Engineer: The target is a TNase-like domain-containing protein from Alphaproteobacteria: MIRTMAGATIAALAVAGLATTAAARRYQPPSSPLPIAATTGVPTSIHDGDTFRFGKLRVRVWGIDAPELETQFGPAARAQLVQLVADRRVTCRDTGKRNHDRIVAQCWNWQGIDLAAAMTRTGWAVNWSTFSHGRYLADQQAAQRERRGVFAYGVQPWR

The starting nanobody, numbered sequentially along its chain, is: QVQLVESGGGLVQAGGSLRLSCAASGRTSSINPMGWFRQAPGKERESVAAIFTVGGYTHYADSVKGRFTISRDNSKNTVYLQMNSLKPEDTAVYYCAAQVLVLRGGFDVKHYWGQGTQVTVSS

Predicted structure:
């Protein structure tokens, strides 16, 4: 998997002031013209709220955990990710970590929105601090306070 | 902005039926999900049913499964709650709600609520 990523599949390369608000998380273009381990493409399938594919390449969204597809809220979480991606290009930065046969990557949609942040802020995923080092905790806390996504239904964070 | 207008509440005998409607207007393309909550006197607001834009997935509270059906008219941005086999315990103010992902200038998540419609089920 990792040995083929730099050269294998995604040809689209490059295969997002006074910013004081976390709610205004716009994509910042990389300062480097060719980020290593970056992959850009249109996802060919979305499996659940934290896993999708670029063809044969399975991607696990870094730092969050979404309900599994077979569970009560799995289909809702998947639908939110489908909406965020909107059949458009997604850019992923490979973290170098692997989860089973998936690369673990930080990903942004075509508008530069961090997928993990949005999935967490909508309440359809939870922050997984062991891996994220708290990066999405504020998004989760906002979803909890506003009773968004799973939190509208009395679910407690499971990570 | 999104505005939600509920209708269809009223007084009904136990065992009867009512159909609630919620029309959404404004910037409705990013609504996901849309649904119904209720609040009985002295109780916290609770979820009743929700419908999702993609895949048509629905969710129901255990207390209403098999009796209530949520549906959507895609052409009118209107969601319906068909309530059958009503019980006195279903007496509450019913609120339409929508969760909206706002992508202008970054992203944010907003909730919109209707003003509520009273449903009273007499024995």
């Amino acid at each position: 998997m990792i040995r083929t990523m730099a050269g294998a599949t995604i040809a689209a390369l490059a295969v997002a002031g006074l910013a004081t608000t976390a709610a205004a998380r716009r994509y910042q273009p990389p300062s480097s013209p060719l980020p290593i381990a970056a992959t850009t493409g249109v996802p060919t399938s979305i499996h659940d709220g934290d896993t999708f594919r670029f063809g044969k390449l399975r991607v696990r969204v870094w730092g969050i955990d979404a309900p599994e597809l077979e569970t009560q809220f799995g289909p809702a979480a998947r639908a939110q990710l489908v909406q965020l991606v909107a059949d458009r290009r997604v850019t992923c930065r490979d973290t170098g970590k692997r989860n089973h046969d998936r690369i673990v990557a930080q990903c942004w949609n075509w508008q530069g929105i961090d997928l993990a942040a949005a999935m967490t802020r909508t309440g359809w995923a939870v922050n997984w601090s062991t891996f994220s080092h708290g990066r999405y905790l504020a998004d989760q806390q906002a979803a909890q306070r506003e009773r968004r996504g799973v939190f509208a239904y009395g679910v407690q964070p499971w990570r | 902005q999104v505005q939600l207008v509920e209708s269809g509440g009223g007084l009904v005998q136990a065992g009867g039926s009512l159909r609630l409607s919620c029309a959404a207007s404004g910037r409705t393309s990013s609504i996901n999900p849309m649904g119904w909550f209720r609040q009985a006197p002295g109780k916290e607001r609770e979820s009743v049913a929700a419908i999702f834009t993609v895949g048509g997935y629905t969710h129901y509270a255990d207390s209403v499964k098999g009796r209530f059906t949520i549906s959507r008219d895609n052409s009118k941005n209107t969601v319906y709650l068909q309530m059958n086999s009503l019980k006195p315990e279903d007496t509450a103010v019913y609120y339409c709600a929508a969760q909206v992902l706002v992508l202008r200038g970054g992203f944010d998540v907003k909730h919109y609520w209707g003003q509520g419609t009273q449903v009273t089920v007499s024995s």

Where does it sit?

Analyst: On a largely helical face. CDR2 lies against the target's P75, A76, A79 and W124, the framework against A152 and Y153, and CDR3 against I113, R121, T122 and R148. All structures and binding changes here are predictions, not measurements.

Engineer: The first round is Q to E at position 99, in CDR3. Q99 hydrogen-bonds to the target backbone at T122 and G149 and rests against R148. Is complex formation favoured or disfavoured?

Analyst: Disfavoured, in the prediction, and no reliable pose emerges. Glutamate cannot donate hydrogen bonds to backbone carbonyls, which may matter in this parent.

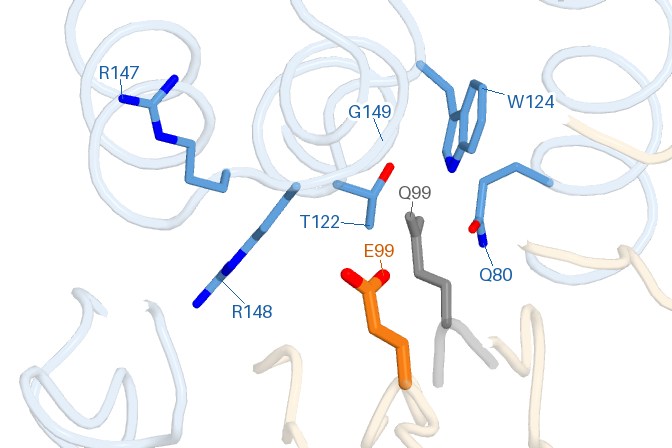
Q to E at position 99 near target T122, R148 and G149, with the old side chain gray, the new one orange and target residues blue. These views use one predicted model apiece and draw its polar contacts as dashes; the text follows the consensus of the predictions, so the two can differ.

Engineer: CDR3's V109 lies against target R121, T122 and R148, and its backbone hydrogen-bonds to R148. True or false: V to T at position 109 would boost affinity.

Analyst: False; predicted affinity drops, and the pose is uncertain. Threonine has a similar shape, but its hydroxyl probably suits the greasy stems of those arginines less than a methyl does.

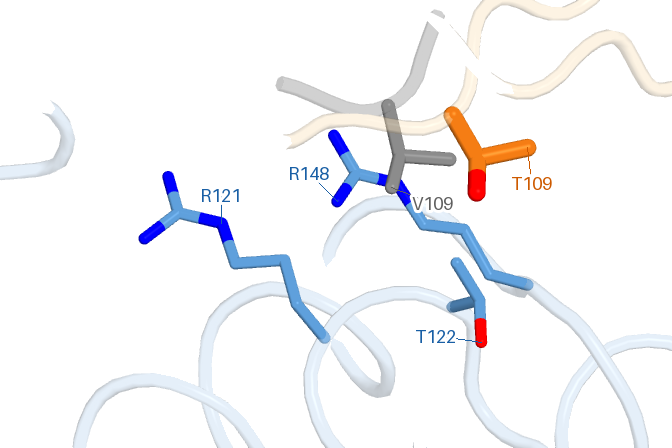
V to T at position 109, with target R121, T122 and R148.

Engineer: Would F to N at position 52 be a step backward? That CDR2 ring contacts target A76 and W124.

Analyst: Yes, modelled binding worsens, with no dependable placement. A small polar amide presumably cannot replace the ring's broad nonpolar surface.

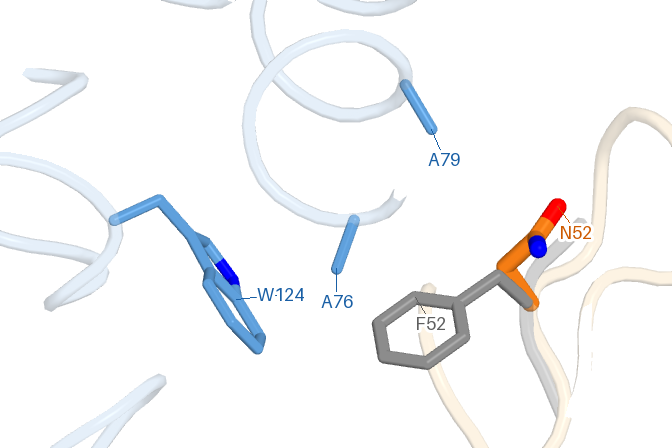
F to N at position 52, overlaid on the parent's pose with target A76, A79 and W124.

Engineer: CDR3's L103 touches target Q111. Should I prioritize L to G at position 103?

Analyst: No, expected binding falls, and the complex is poorly defined. Glycine removes the side chain and may also loosen the loop.

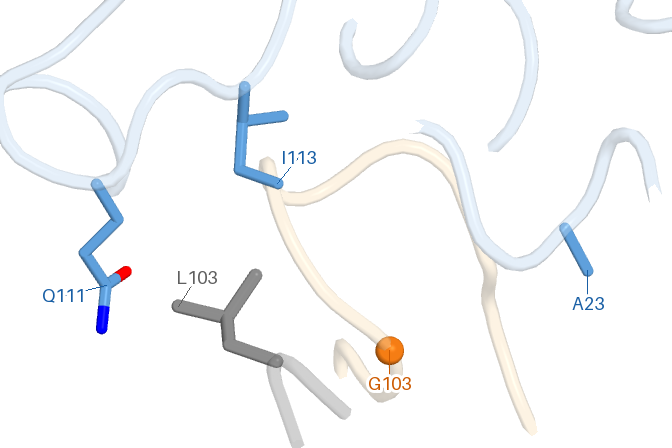
L to G at position 103, overlaid on the parent's pose with target Q111 and I113.

Engineer: Nearby, the binder's L101 meets target L84. Does L to F at position 101 give a stronger or weaker binder?

Analyst: Weaker, by prediction, again without a trustworthy pose. The rigid ring may fit poorly where a branched chain sits. The starting design remains the parent.

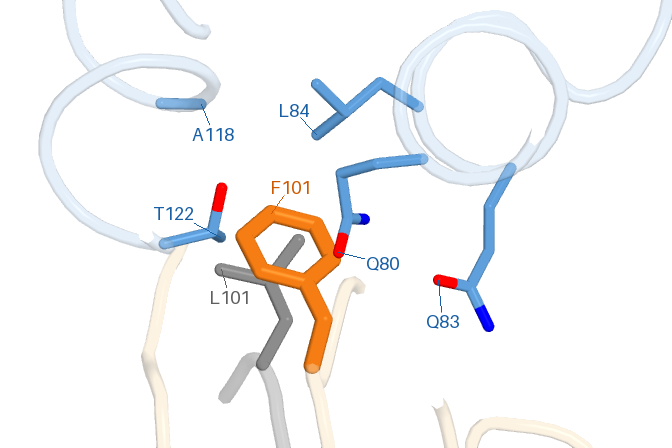
L to F at position 101, with target Q83, L84 and T122.

Engineer: CDR3's H111 leans on target R148. Does H to R at position 111 favour or disfavour the complex?

Analyst: The prediction favours it, and the edit is kept. R111 hydrogen-bonds to the target backbone at E146 and R147, and framework S47 gains a bond to the backbone of target A152. Arginine's reach and hydrogen-bond donors likely suit that stretch of carbonyls.

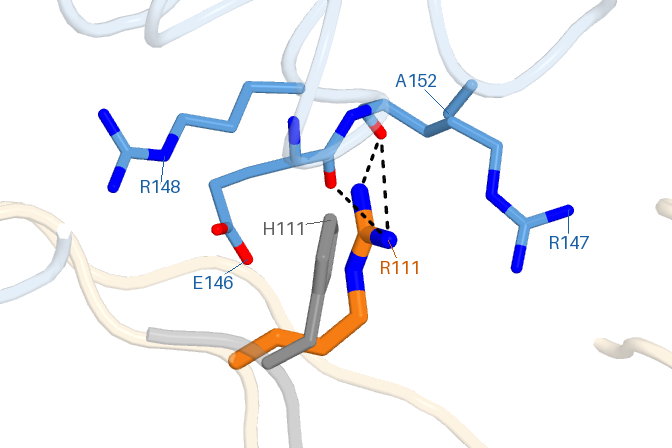
H to R at position 111, with target E146, R147 and R148.

Engineer: CDR3's G106 only grazes target I113. True or false: G to N at position 106 would raise affinity.

Analyst: False; computed affinity stays about level, so the parent stands. N106 hydrogen-bonds to target R26, and binder Y57 to the backbone of target Q72. Such bonds may merely replace bonds to water.

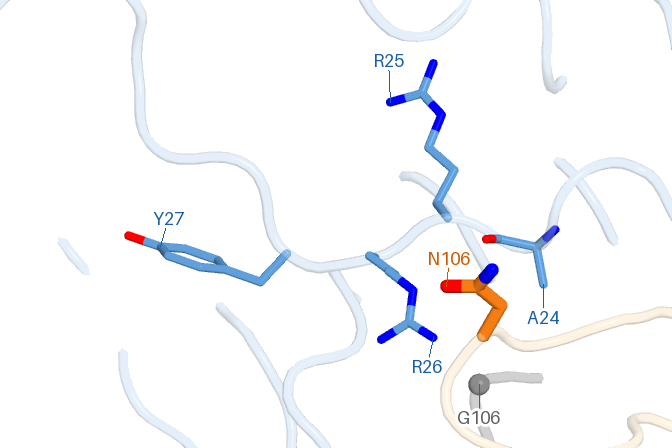
G to N at position 106, with target R25, R26 and Y27.

Engineer: Now Q to E at position 99 on the parent carrying R111. Q99 still bonds to the target backbone at T122 and G149 and touches R148. A step backward?

Analyst: No, a predicted step forward, and it joins the parent. E99 loses those bonds but stays against R148. The pose shifts: framework E44 forms a salt bridge with target R147, while binder P33 leaves target W124 and Y153. Only position 111 differs from the earlier attempt, so R111 may anchor an arrangement in which negative charge suits this arginine-rich patch.

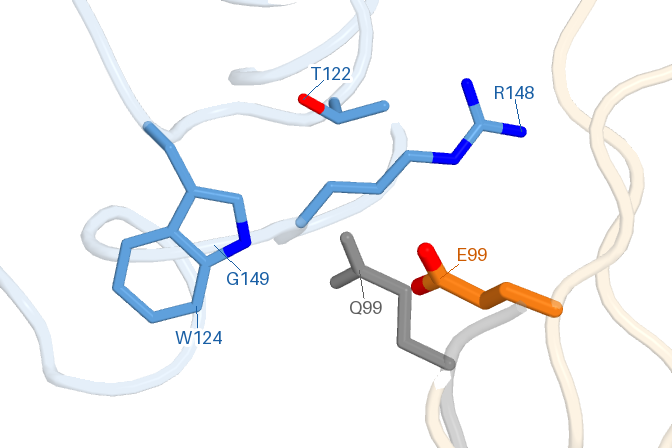
Q to E at position 99, with target T122, W124, R148 and G149.

Engineer: CDR2's V54 now sits against target V82 and Q83. Should I prioritize V to Y at position 54?

Analyst: No particular reason to; expected binding hardly changes, and valine stays. Tyrosine touches the same residues, so its extra bulk apparently adds little.

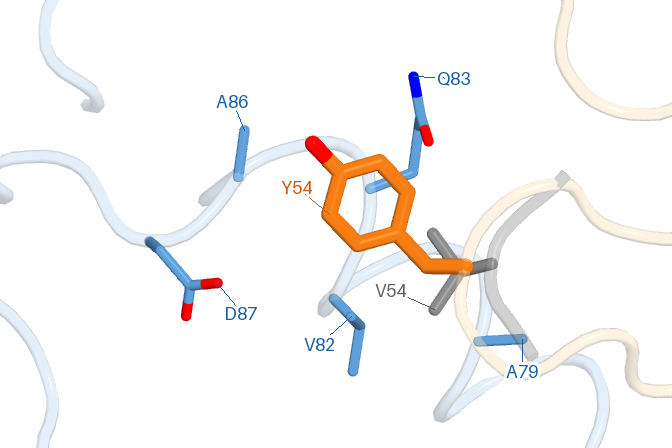
V to Y at position 54, with target V82 and Q83.

Engineer: The binder's F52 now covers target A76, A79 and W124. Stronger or weaker with F to Y at position 52?

Analyst: Weaker, as modelled. Y52 keeps A76 and W124 but loses A79, which binder V54 picks up. Together with the asparagine result, this suggests the spot prefers a wholly nonpolar ring.

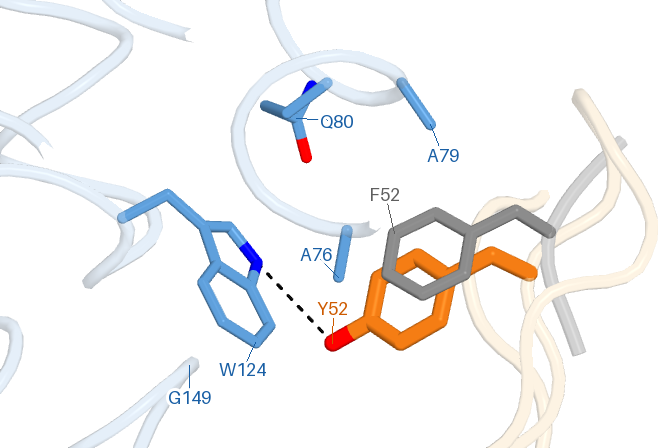
F to Y at position 52, with target A76, A79 and W124.

Engineer: CDR2's G55 makes no lasting target contact. Is the complex favoured or disfavoured by G to T at position 55?

Analyst: Strongly favoured in the prediction, so it carries forward. T55 settles against target A79 and V82, taking over V82 from binder V54, and CDR1's N32 gains a hydrogen bond to target Q80. Threonine probably fills an empty spot on the helix and may steady the loop.

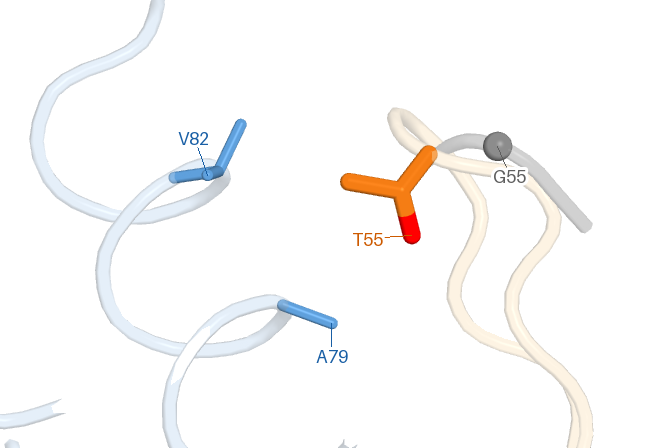
G to T at position 55, with target A79 and V82.

Engineer: The binder's R111 bonds to the target backbone at E146 and R147, close to the like charge of R148. True or false: R to G at position 111 would boost affinity.

Analyst: False; predicted affinity falls sharply, and arginine stays. Glycine holds no stable contact, the pose moves, and binder V54 and A61 lose their links to target Q83 and Y153, respectively. The backbone bonds seem to outweigh any repulsion.

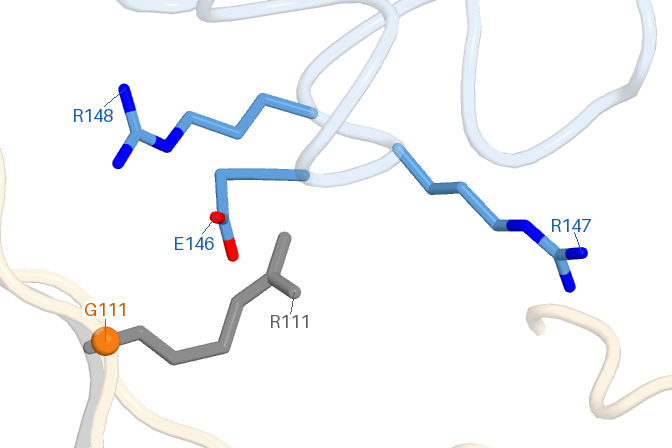
R to G at position 111, with target E146, R147 and R148.

Engineer: In this parent, E99 just brushes target R148. Would E to D at position 99 be a step backward?

Analyst: Yes, computed binding worsens. D99 also brushes R148, and binder N32 switches its hydrogen bond from target Q80 to Q83. Length may matter as well as charge, but the contacts offer no clear explanation.

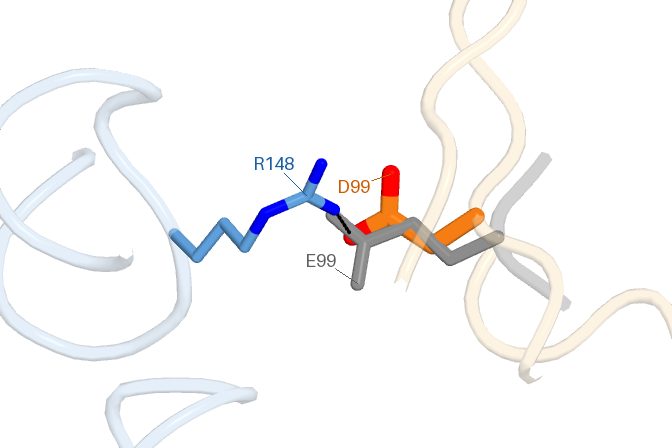
E to D at position 99, with target R148.

Engineer: CDR3's F107 spans target I113, A117, A118 and R121. Should I prioritize F to T at position 107?

Analyst: No, expected binding declines. T107 reaches only the alanines, and binder L103 loses target Q111. Despite new contacts elsewhere, threonine looks too small for this patch.

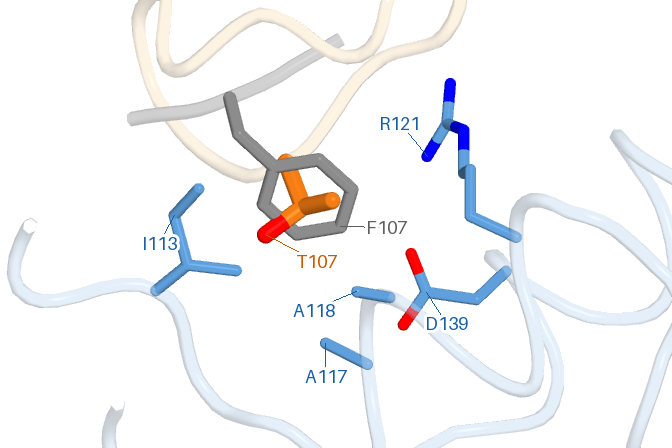
F to T at position 107, with target I113, A117, A118 and R121.

Engineer: Next to it, binder D108 forms a salt bridge with target R121. Stronger or weaker with D to E at position 108?

Analyst: Neither; predicted binding is comparable, so aspartate stays. The pose shifts, E108 finds no regular partner, and binder V109 gains contact with target T122. The bridge may be dispensable, or that contact may compensate.

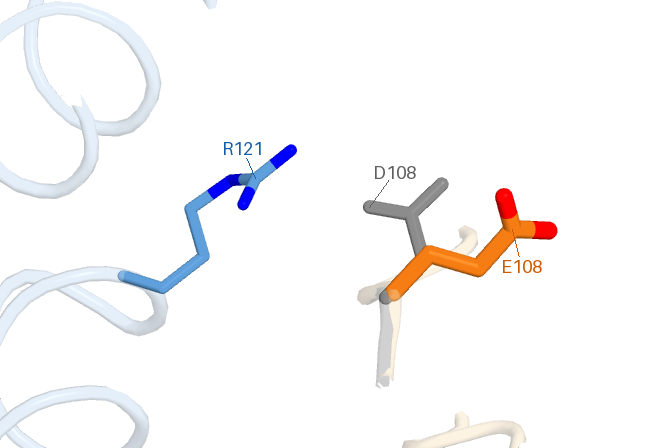
D to E at position 108, with target R121.

Engineer: Which design comes out best?

Analyst: The one with H to R at position 111, Q to E at position 99 and G to T at position 55. Its modelled interface is confident, and it is predicted to bind far better than the start: QVQLVESGGGLVQAGGSLRLSCAASGRTSSINPMGWFRQAPGKERESVAAIFTVTGYTHYADSVKGRFTISRDNSKNTVYLQMNSLKPEDTAVYYCAAEVLVLRGGFDVKRYWGQGTQVTVSS

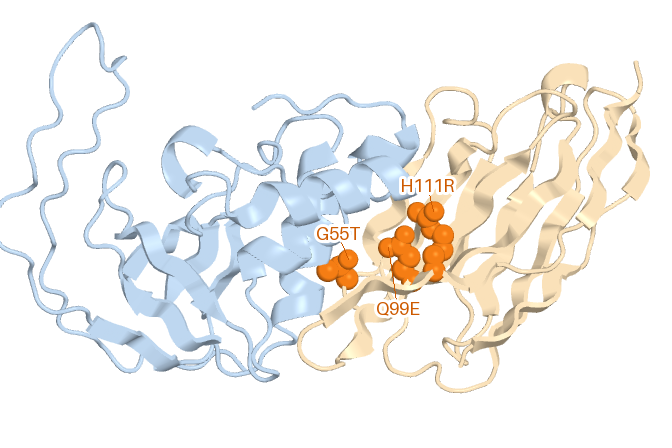
The final complex, with the target pale blue, the binder pale orange and side chains that differ from the start as orange spheres.

Engineer: So what does this target want from a binder?

Analyst: The predictions favour nonpolar coverage of its helices: phenylalanine at binder position 52 against target A76, A79 and W124, threonine at 55 against A79 and V82, and phenylalanine at 107 across I113, A117, A118 and R121. They also favour leucine at 101 and 103 and valine at 109, though the alternatives there give only uncertain poses.

At the target's E146 to R148 loop, they favour a long hydrogen-bond donor, arginine, at binder position 111. With that in place, glutamate at 99 is preferred to glutamine or aspartate.

They argue against polar groups at binder positions 52 and 109, extra bulk at 101, and shrinking 103, 107 or 111. The edits tried at 54, 106 and 108 make little predicted difference, so a hydrogen bond or salt bridge alone is a poor guide.